Q: The target is a ferredoxin family protein from Nitrososphaerota: MSPPSVSSSPSTSQTALTQPTAEQTAPAASPGGQTTISLTGTGANYSKIEGPIDPEFKSKRQITGMYQGIKVWGPVDPPGQLGIWGTEVTVDFDICVADGACIEACPVNVFEWLDTPGHPASEKKPFMIREKDCIFCMACENVCPPQCVKIFQKN

The starting design is a 90-residue minibinder: GSEEERRRRELRREYERILARHVRRYKRRIEELASRLSERDYREIMRRMRRNLRRIAERFAEVGMSPEFAAEAAENNLRNAYRDARRLAQ

Folding the sequences together gives this model.
């Protein structure tokens, strides 16, 4: 039996009170960026990693992924190894213990908490979703207890 | 304790003095561009600038940042606001 056309019925009628389609709003909902990594997985590799973040990490690591447009510098083997995230506002997620001082200090709200279930150091990380708004004040770098934040100021 | 509270209030007042000086200088520079900005753009730049300065004073005092960090942050915030105004005024 040929199935009836499924594309003609179901989902459209139930969303009549909401907006008709979302294709036209792609930049509005998203932090604007590609995601190529997962935060979950079967990775079990974690050594206790202490700060500070390596200030030369960009010359030693490769970009192995993206998360909502934010670069991720490997190695990445989730959930226990997440790498260093960001370009100008960078955080070593494998050092970060979710202290939160960076989020509290940032006057332009660069960061939001991102859930990272299963990470041994902490199960949330400061995700630099508004990195473009950074004013390079160095507050987040200064207040981070394990020193896992590094700011790379553009001239 | 009450000693920490007093120190935090003193630090906050120092930040506010620094910020007020910077605001006056950069406000004038942005006002020089105002005739070339839409009213909406001018209001948004000034709203963001003022909001960010208020947050610098509040948040840096809360986390114990020095007045030198507050002065640098205020300068960067105001420079960014002026840069935005200049870009939009083209």
């Amino acid at each position: 039996m040929s199935p009836p056309s499924v594309s003609s019925s179901p989902s459209t009628s139930q969303t009549a009170l909401t907006q008709p389609t979302a294709e036209q709003t792609a930049p509005a909902a998203s932090p604007g960026g590609q995601t190529t990594i997962s935060l979950t997985g079967t990775g079990a590799n974690y050594s206790k990693i202490e700060g500070p973040i390596d200030p030369e990490f960009k010359s030693k690591r490769q970009i192995t992924g993206m998360y909502q447009g934010i670069k991720v510098w490997g190695p990445v083997d989730p959930p226990g190894q997440l790498g260093i995230w960001g370009t100008e506002v960078t955080v070593d997620f494998d050092i970060c213990v979710a202290d939160g001082a960076c989020i509290e200090a940032c006057p332009v709200n660069v960061f939001e908490w991102l859930d990272t279930p299963g990470h041994p150091a902490s199960e949330k990380k400061p995700f630099m979703i508004r990195e473009k708004d950074c004013i390079f004040c160095m507050a987040c770098e200064n207040v981070c207890p394990p020193q896992c934040v590094k700011i790379f100021q553009k001239n | 304790g009450s000693e920490e509270e007093r120190r935090r209030r003193e630090l906050r007042r120092e930040y506010e003095r620094i910020l007020a000086r910077h605001v006056r200088r950069y406000k004038r520079r942005i006002e020089e561009l105002a005739s070339r900005l839409s009213e909406r753009d001018y209001r948004e730049i000034m709203r963001r600038m003022r909001r960010n300065l208020r947050r610098i004073a509040e948040r840096f005092a809360e986390v114990g940042m020095s007045p030198e960090f507050a002065a640098e942050a205020a300068e960067n915030n105001l420079r960014n606001a002026y840069r935005d105004a200049r870009r939009l005024a083209q």

Where do they meet?

A: All structures and outcomes here are computed predictions, not measurements. Residues numbered above 100 are the target's; the rest are the binder's. The site centres on two target loops, Cys106 to Asn109 and Ile135 to Met138, and the adjoining helices. The binder covers this largely nonpolar patch with its second and third helices.

Q: Would Asn52 to Glu with Asn77 to Tyr raise or lower binding?

A: Lower it sharply, by prediction. Asn52 rests on Val108 and Asn77 grazes Ile135, but the variant cannot be placed reliably, so no new contacts explain the loss.

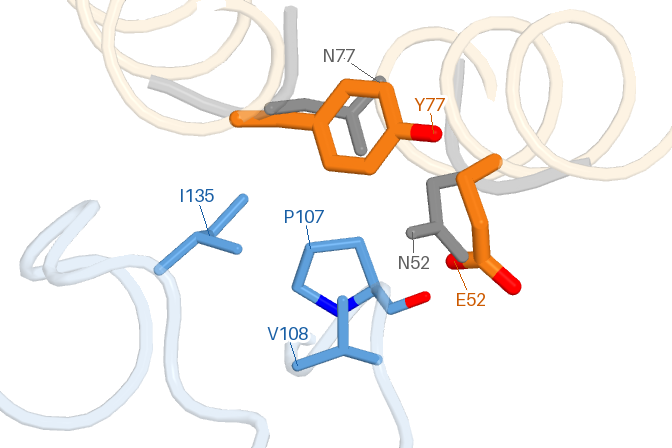
Asn52 to Glu and Asn77 to Tyr near Val108 and Ile135, with old side chains gray, new ones orange and target residues blue. Only one of the repeated predictions is pictured each time, with dashes for its possible hydrogen bonds; a bond that most other predictions lack is treated as absent in the text.

Q: What is expected from Arg59 to Tyr, Met65 to Lys, Phe69 to Leu and Asn80 to Lys?

A: Binding is likely much impaired, with no dependable pose. Arg59's hydrogen bonds to Asn109 and the Cys106 backbone may be missed, as may Met65's packing against Ala139, Asn142 and Val143.

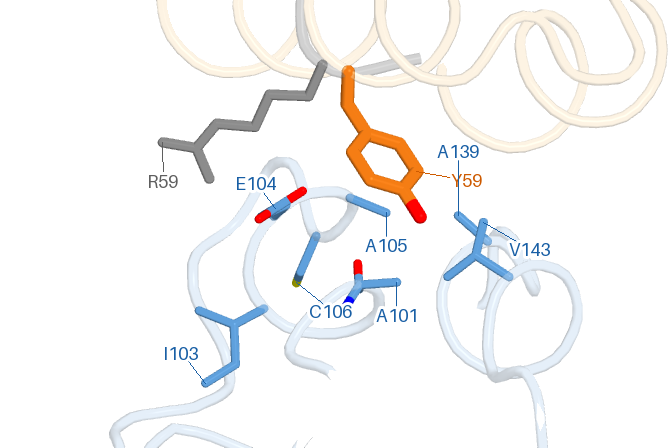
Arg59 to Tyr near Ala105 and Cys106.

Q: Does Arg59 to Asn with Phe69 to Leu weaken the interaction?

A: Yes, greatly, in the prediction, and the placement is uncertain. Asparagine may be too short for arginine's hydrogen bonds, while leucine removes the ring lying against Asn142.

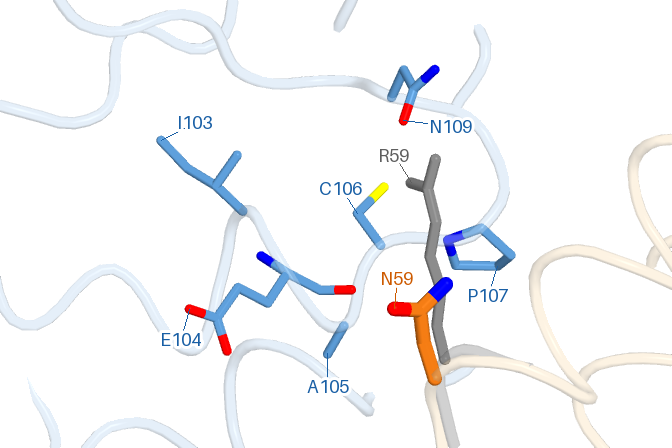
Arg59 to Asn near Cys106 and Asn109.

Q: Would Asn77 to Tyr with Asp84 to Asn make the binder better?

A: Probably, yes: it is predicted to be far better, and both substitutions carry forward. On the third helix, Asn77 only brushes Ile135, whereas Tyr77 packs against Ile135 and Cys137, and Asn80 gains contact with Phe136. Position 84 has no lasting contact either way, so a ring covering nonpolar surface is the likelier cause, though it is not isolated.

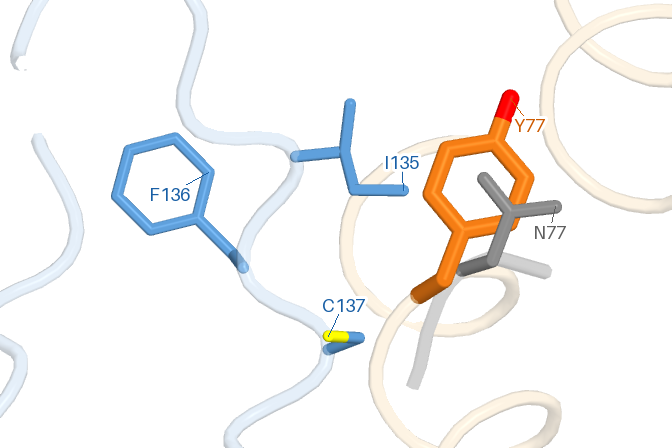
Asn77 to Tyr near Ile135, Phe136 and Cys137.

Q: Where does Glu72 to Thr with Tyr77 to Met stand against the best design so far?

A: Far behind, as modelled. Thr72 loses glutamate's hydrogen bond to Asn142, Met77 keeps Ile135 but loses Cys137, and the binder shifts. A flexible chain may cover this loop less well than a ring.

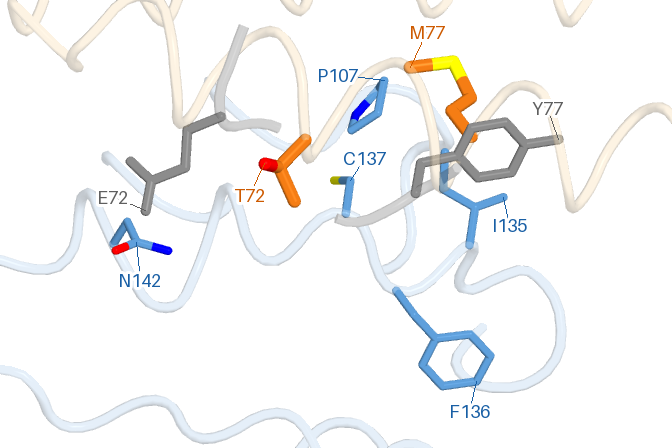
Tyr77 to Met and Glu72 to Thr near Ile135, Cys137 and Asn142.

Q: Would Arg55 to Asp with Arg79 to Glu raise or lower binding?

A: Neither; predicted binding is about the same, and the pair is not kept. Position 55 skims Pro107 and Val108 before and after, and 79 has no steady contact, which may be why both tolerate charge reversal.

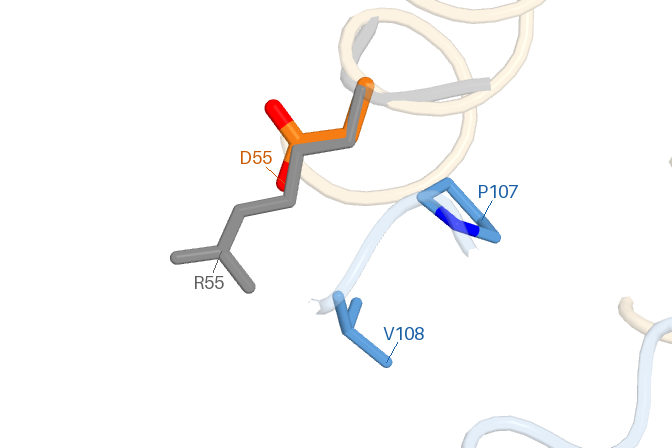
Arg55 to Asp near Pro107 and Val108.

Q: What is expected from Ile56 to Leu, Phe69 to Ile, Ala70 to Ile and Tyr77 to Phe?

A: A large predicted loss, without a trustworthy pose. Ile56 ordinarily fits against Pro107 and Ile135. All four replacements are hydrophobic, so shape, or tyrosine's hydroxyl, may matter too.

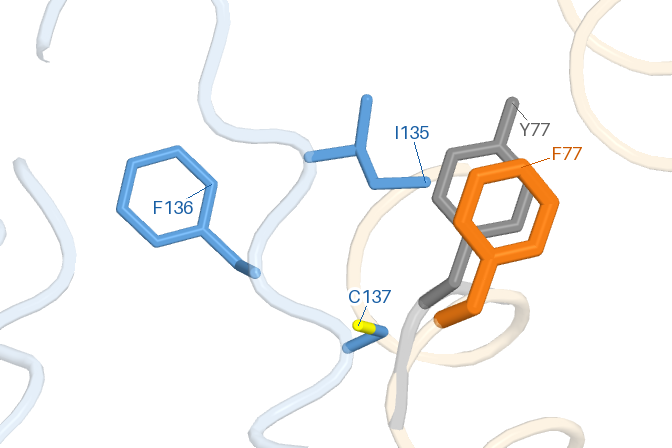
Tyr77 to Phe near Ile135 and Cys137.

Q: Do Asn52 to Lys, Arg59 to Phe, Val63 to Lys and Ala73 to Met weaken the interaction?

A: Yes, severely, by prediction, and no clear pose emerges. Phenylalanine cannot make Arg59's hydrogen bonds to Asn109 and the backbone of Glu104 and Cys106, and methionine may crowd Cys137.

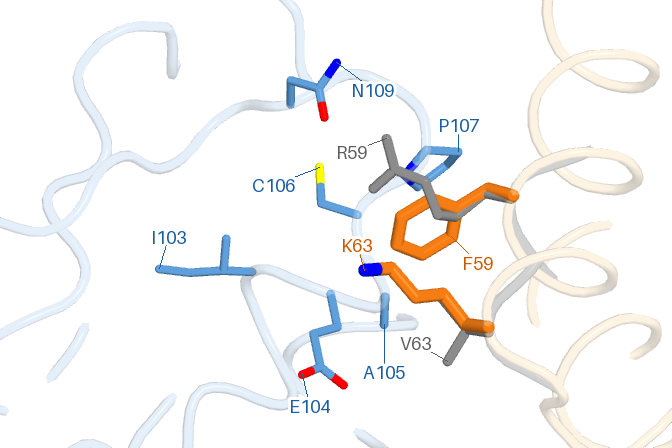
Arg59 to Phe and Val63 to Lys near Glu104, Cys106 and Asn109.

Q: Would Arg55 to Ile with Phe60 to Tyr make the binder better?

A: Probably not; it is modelled as far worse, in a different pose. Phe60 sits on Ala139, whereas Tyr60 meets Pro107 and hydrogen-bonds to the Ala105 backbone. Position 55 moves from Pro107 and Val108 to Asn142 and Val143. Perhaps a hydroxyl fits poorly in the original nonpolar spot.

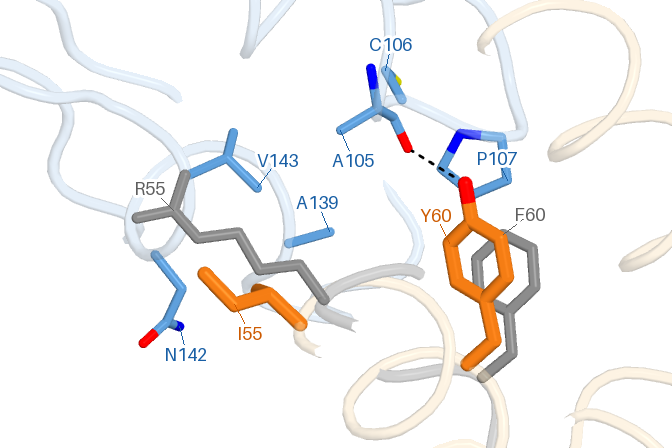
Phe60 to Tyr and Arg55 to Ile near Ala105, Pro107, Asn142 and Val143.

Q: Where does Phe69 to Leu with Asn80 to Tyr stand?

A: Behind the best design so far, by prediction. Tyr80 keeps Phe136 and adds Gln153, but Leu69 merely grazes Val143, where phenylalanine packs against Ala139 and Asn142. That loss seems to outweigh the gain.

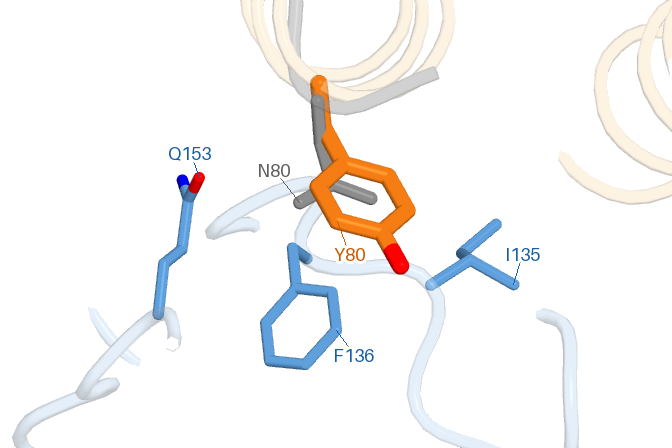
Asn80 to Tyr near Phe136 and Gln153.

Q: Would Phe60 to Gln, Phe69 to Tyr, Ala73 to Ser and Arg87 to Phe raise or lower binding?

A: Lower it greatly, the prediction suggests, leaving the pose unresolved. Three side chains facing Ala139 or Cys137 become more polar, which may suit that surface poorly.

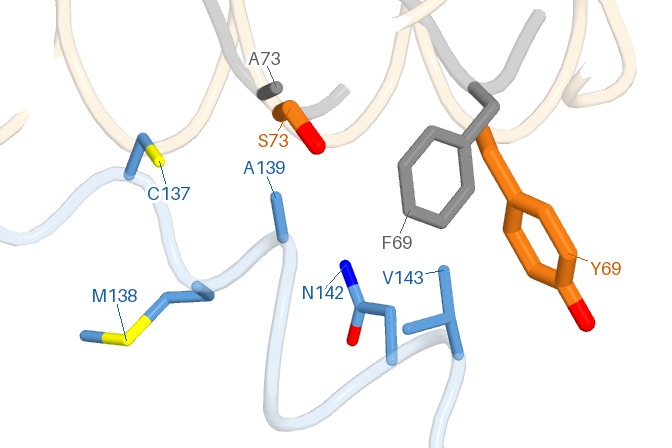
Phe69 to Tyr and Ala73 to Ser near Cys137, Ala139 and Asn142.

Q: What is expected from Arg55 to Lys, Ile56 to Met, Asn76 to Ala and Tyr77 to Lys?

A: Much poorer predicted binding, with no reliable placement. Alanine cannot reproduce Asn76's hydrogen bond to the Cys137 backbone, and lysine brings charge where Tyr77 covers Ile135; either could contribute.

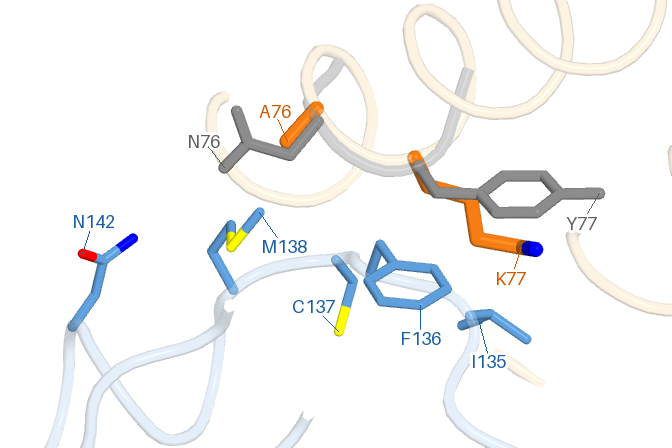
Tyr77 to Lys and Asn76 to Ala near Ile135, Cys137 and Met138.

Q: Do Phe69 to Val, Glu72 to Thr, Ala73 to Phe and Tyr77 to Ser weaken the interaction?

A: Yes, the computed loss is large and the pose uncertain. Two packing rings disappear, and a new one arrives beside Cys137, where there may be little room.

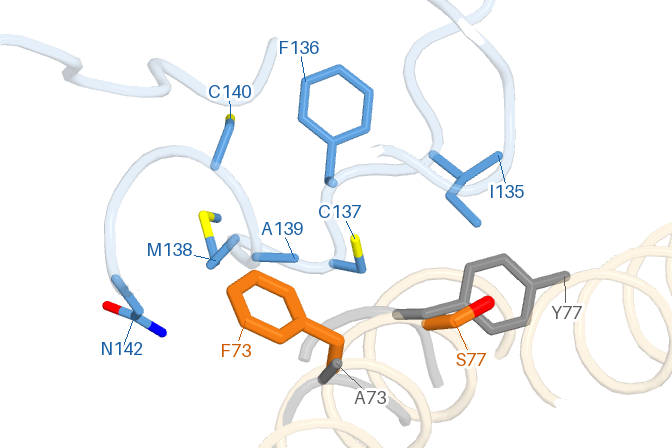
Ala73 to Phe and Tyr77 to Ser near Ile135 and Cys137.

Q: Would Phe69 to Tyr, Tyr77 to Arg, Asn80 to Glu and Arg83 to Thr make the binder better?

A: Probably not; it is predicted to be far worse, with no settled pose. Charged groups may sit badly against Ile135 and Phe136, and threonine probably cannot match Arg83's hydrogen bond to Gln153.

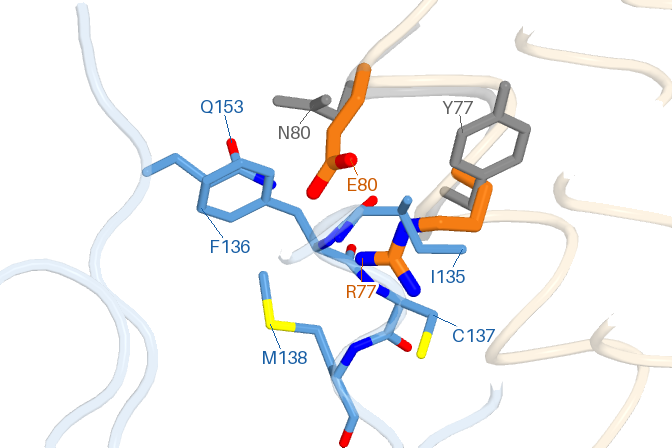
Tyr77 to Arg and Asn80 to Glu near Ile135, Phe136 and Cys137.

Q: Where does Arg55 to Lys with Phe69 to Leu stand?

A: Far behind, as computed. Position 55 keeps its glancing contacts, while Leu69 trades packing against Ala139 and Asn142 for a light touch on Asn142 and Val143. Since 55 tolerates even aspartate, the missing ring is the likelier cause.

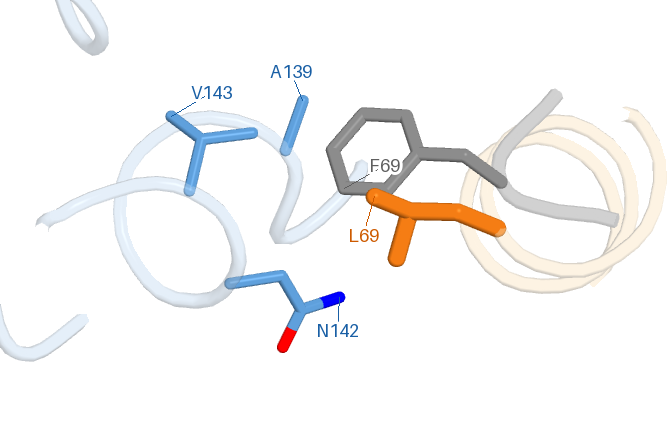
Phe69 to Leu near Ala139, Asn142 and Val143.

Q: Would Tyr77 to Trp with Arg83 to Val raise or lower binding?

A: Lower it steeply, by prediction. Trp77 retains Ile135 but loses Cys137, Val83 loses the hydrogen bond to Gln153, and Arg59 loses its bond to Asn109. A larger ring apparently need not fit better.

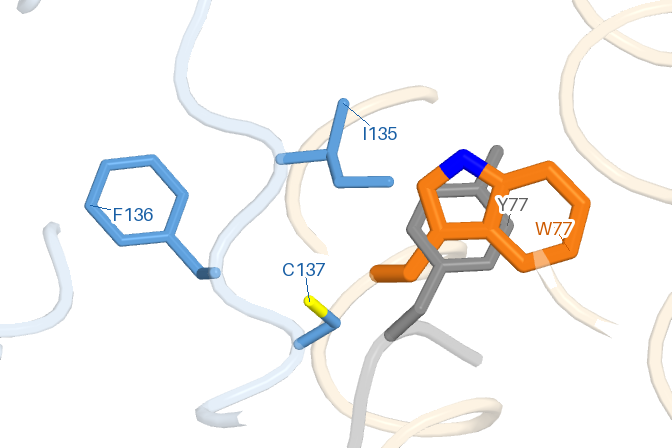
Tyr77 to Trp near Ile135 and Cys137.

Q: What is expected from Glu16 to Asp, His22 to Gln, Asn52 to Glu and Ala61 to Val?

A: Improved predicted binding, and all four are kept. Position 52 lies against Ile135 before and after, the others make no steady target contact, and Met65 loses contact with Ala105, so the contacts do not explain the gain. Glu52 with Tyr77 fares badly in the starting design, which suggests that the surrounding sequence matters.

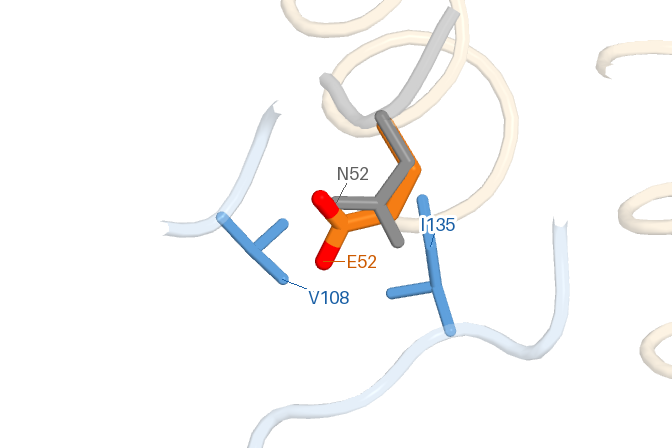
Asn52 to Glu near Val108 and Ile135.

Q: Which design is best overall?

A: That variant, predicted to be far better than the start. It carries Asp16, Gln22, Glu52, Val61, Tyr77 and Asn84: GSEEERRRRELRREYDRILARQVRRYKRRIEELASRLSERDYREIMRRMRRELRRIAERFVEVGMSPEFAAEAAENYLRNAYRNARRLAQ

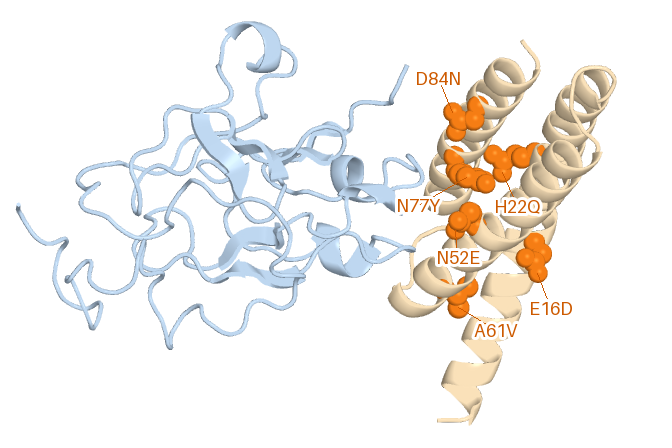
The final complex, with the target pale blue, the binder pale orange and side chains that differ from the start as orange spheres.

Q: What does this target want from a binder?

A: The predictions favor closely fitted nonpolar packing: Tyr77 on Ile135 and Cys137, Phe69 on Ala139, Asn142 and Val143, Phe60 on Ala139, and Ile56 on Pro107 and Ile135. Around these, they favor hydrogen-bonding side chains of suitable reach: Arg59 to Asn109 and the nearby backbone, Asn76 to the Cys137 backbone, and Arg83 to Gln153 and the Lys154 backbone.

Positions 55 and 79 appear tolerant of charge changes. The predictions disfavor variants that shrink Phe69, replace Tyr77 or Arg59, make position 60 more polar or enlarge Ala73. Because the substitutions come in groups, each of these preferences remains an inference.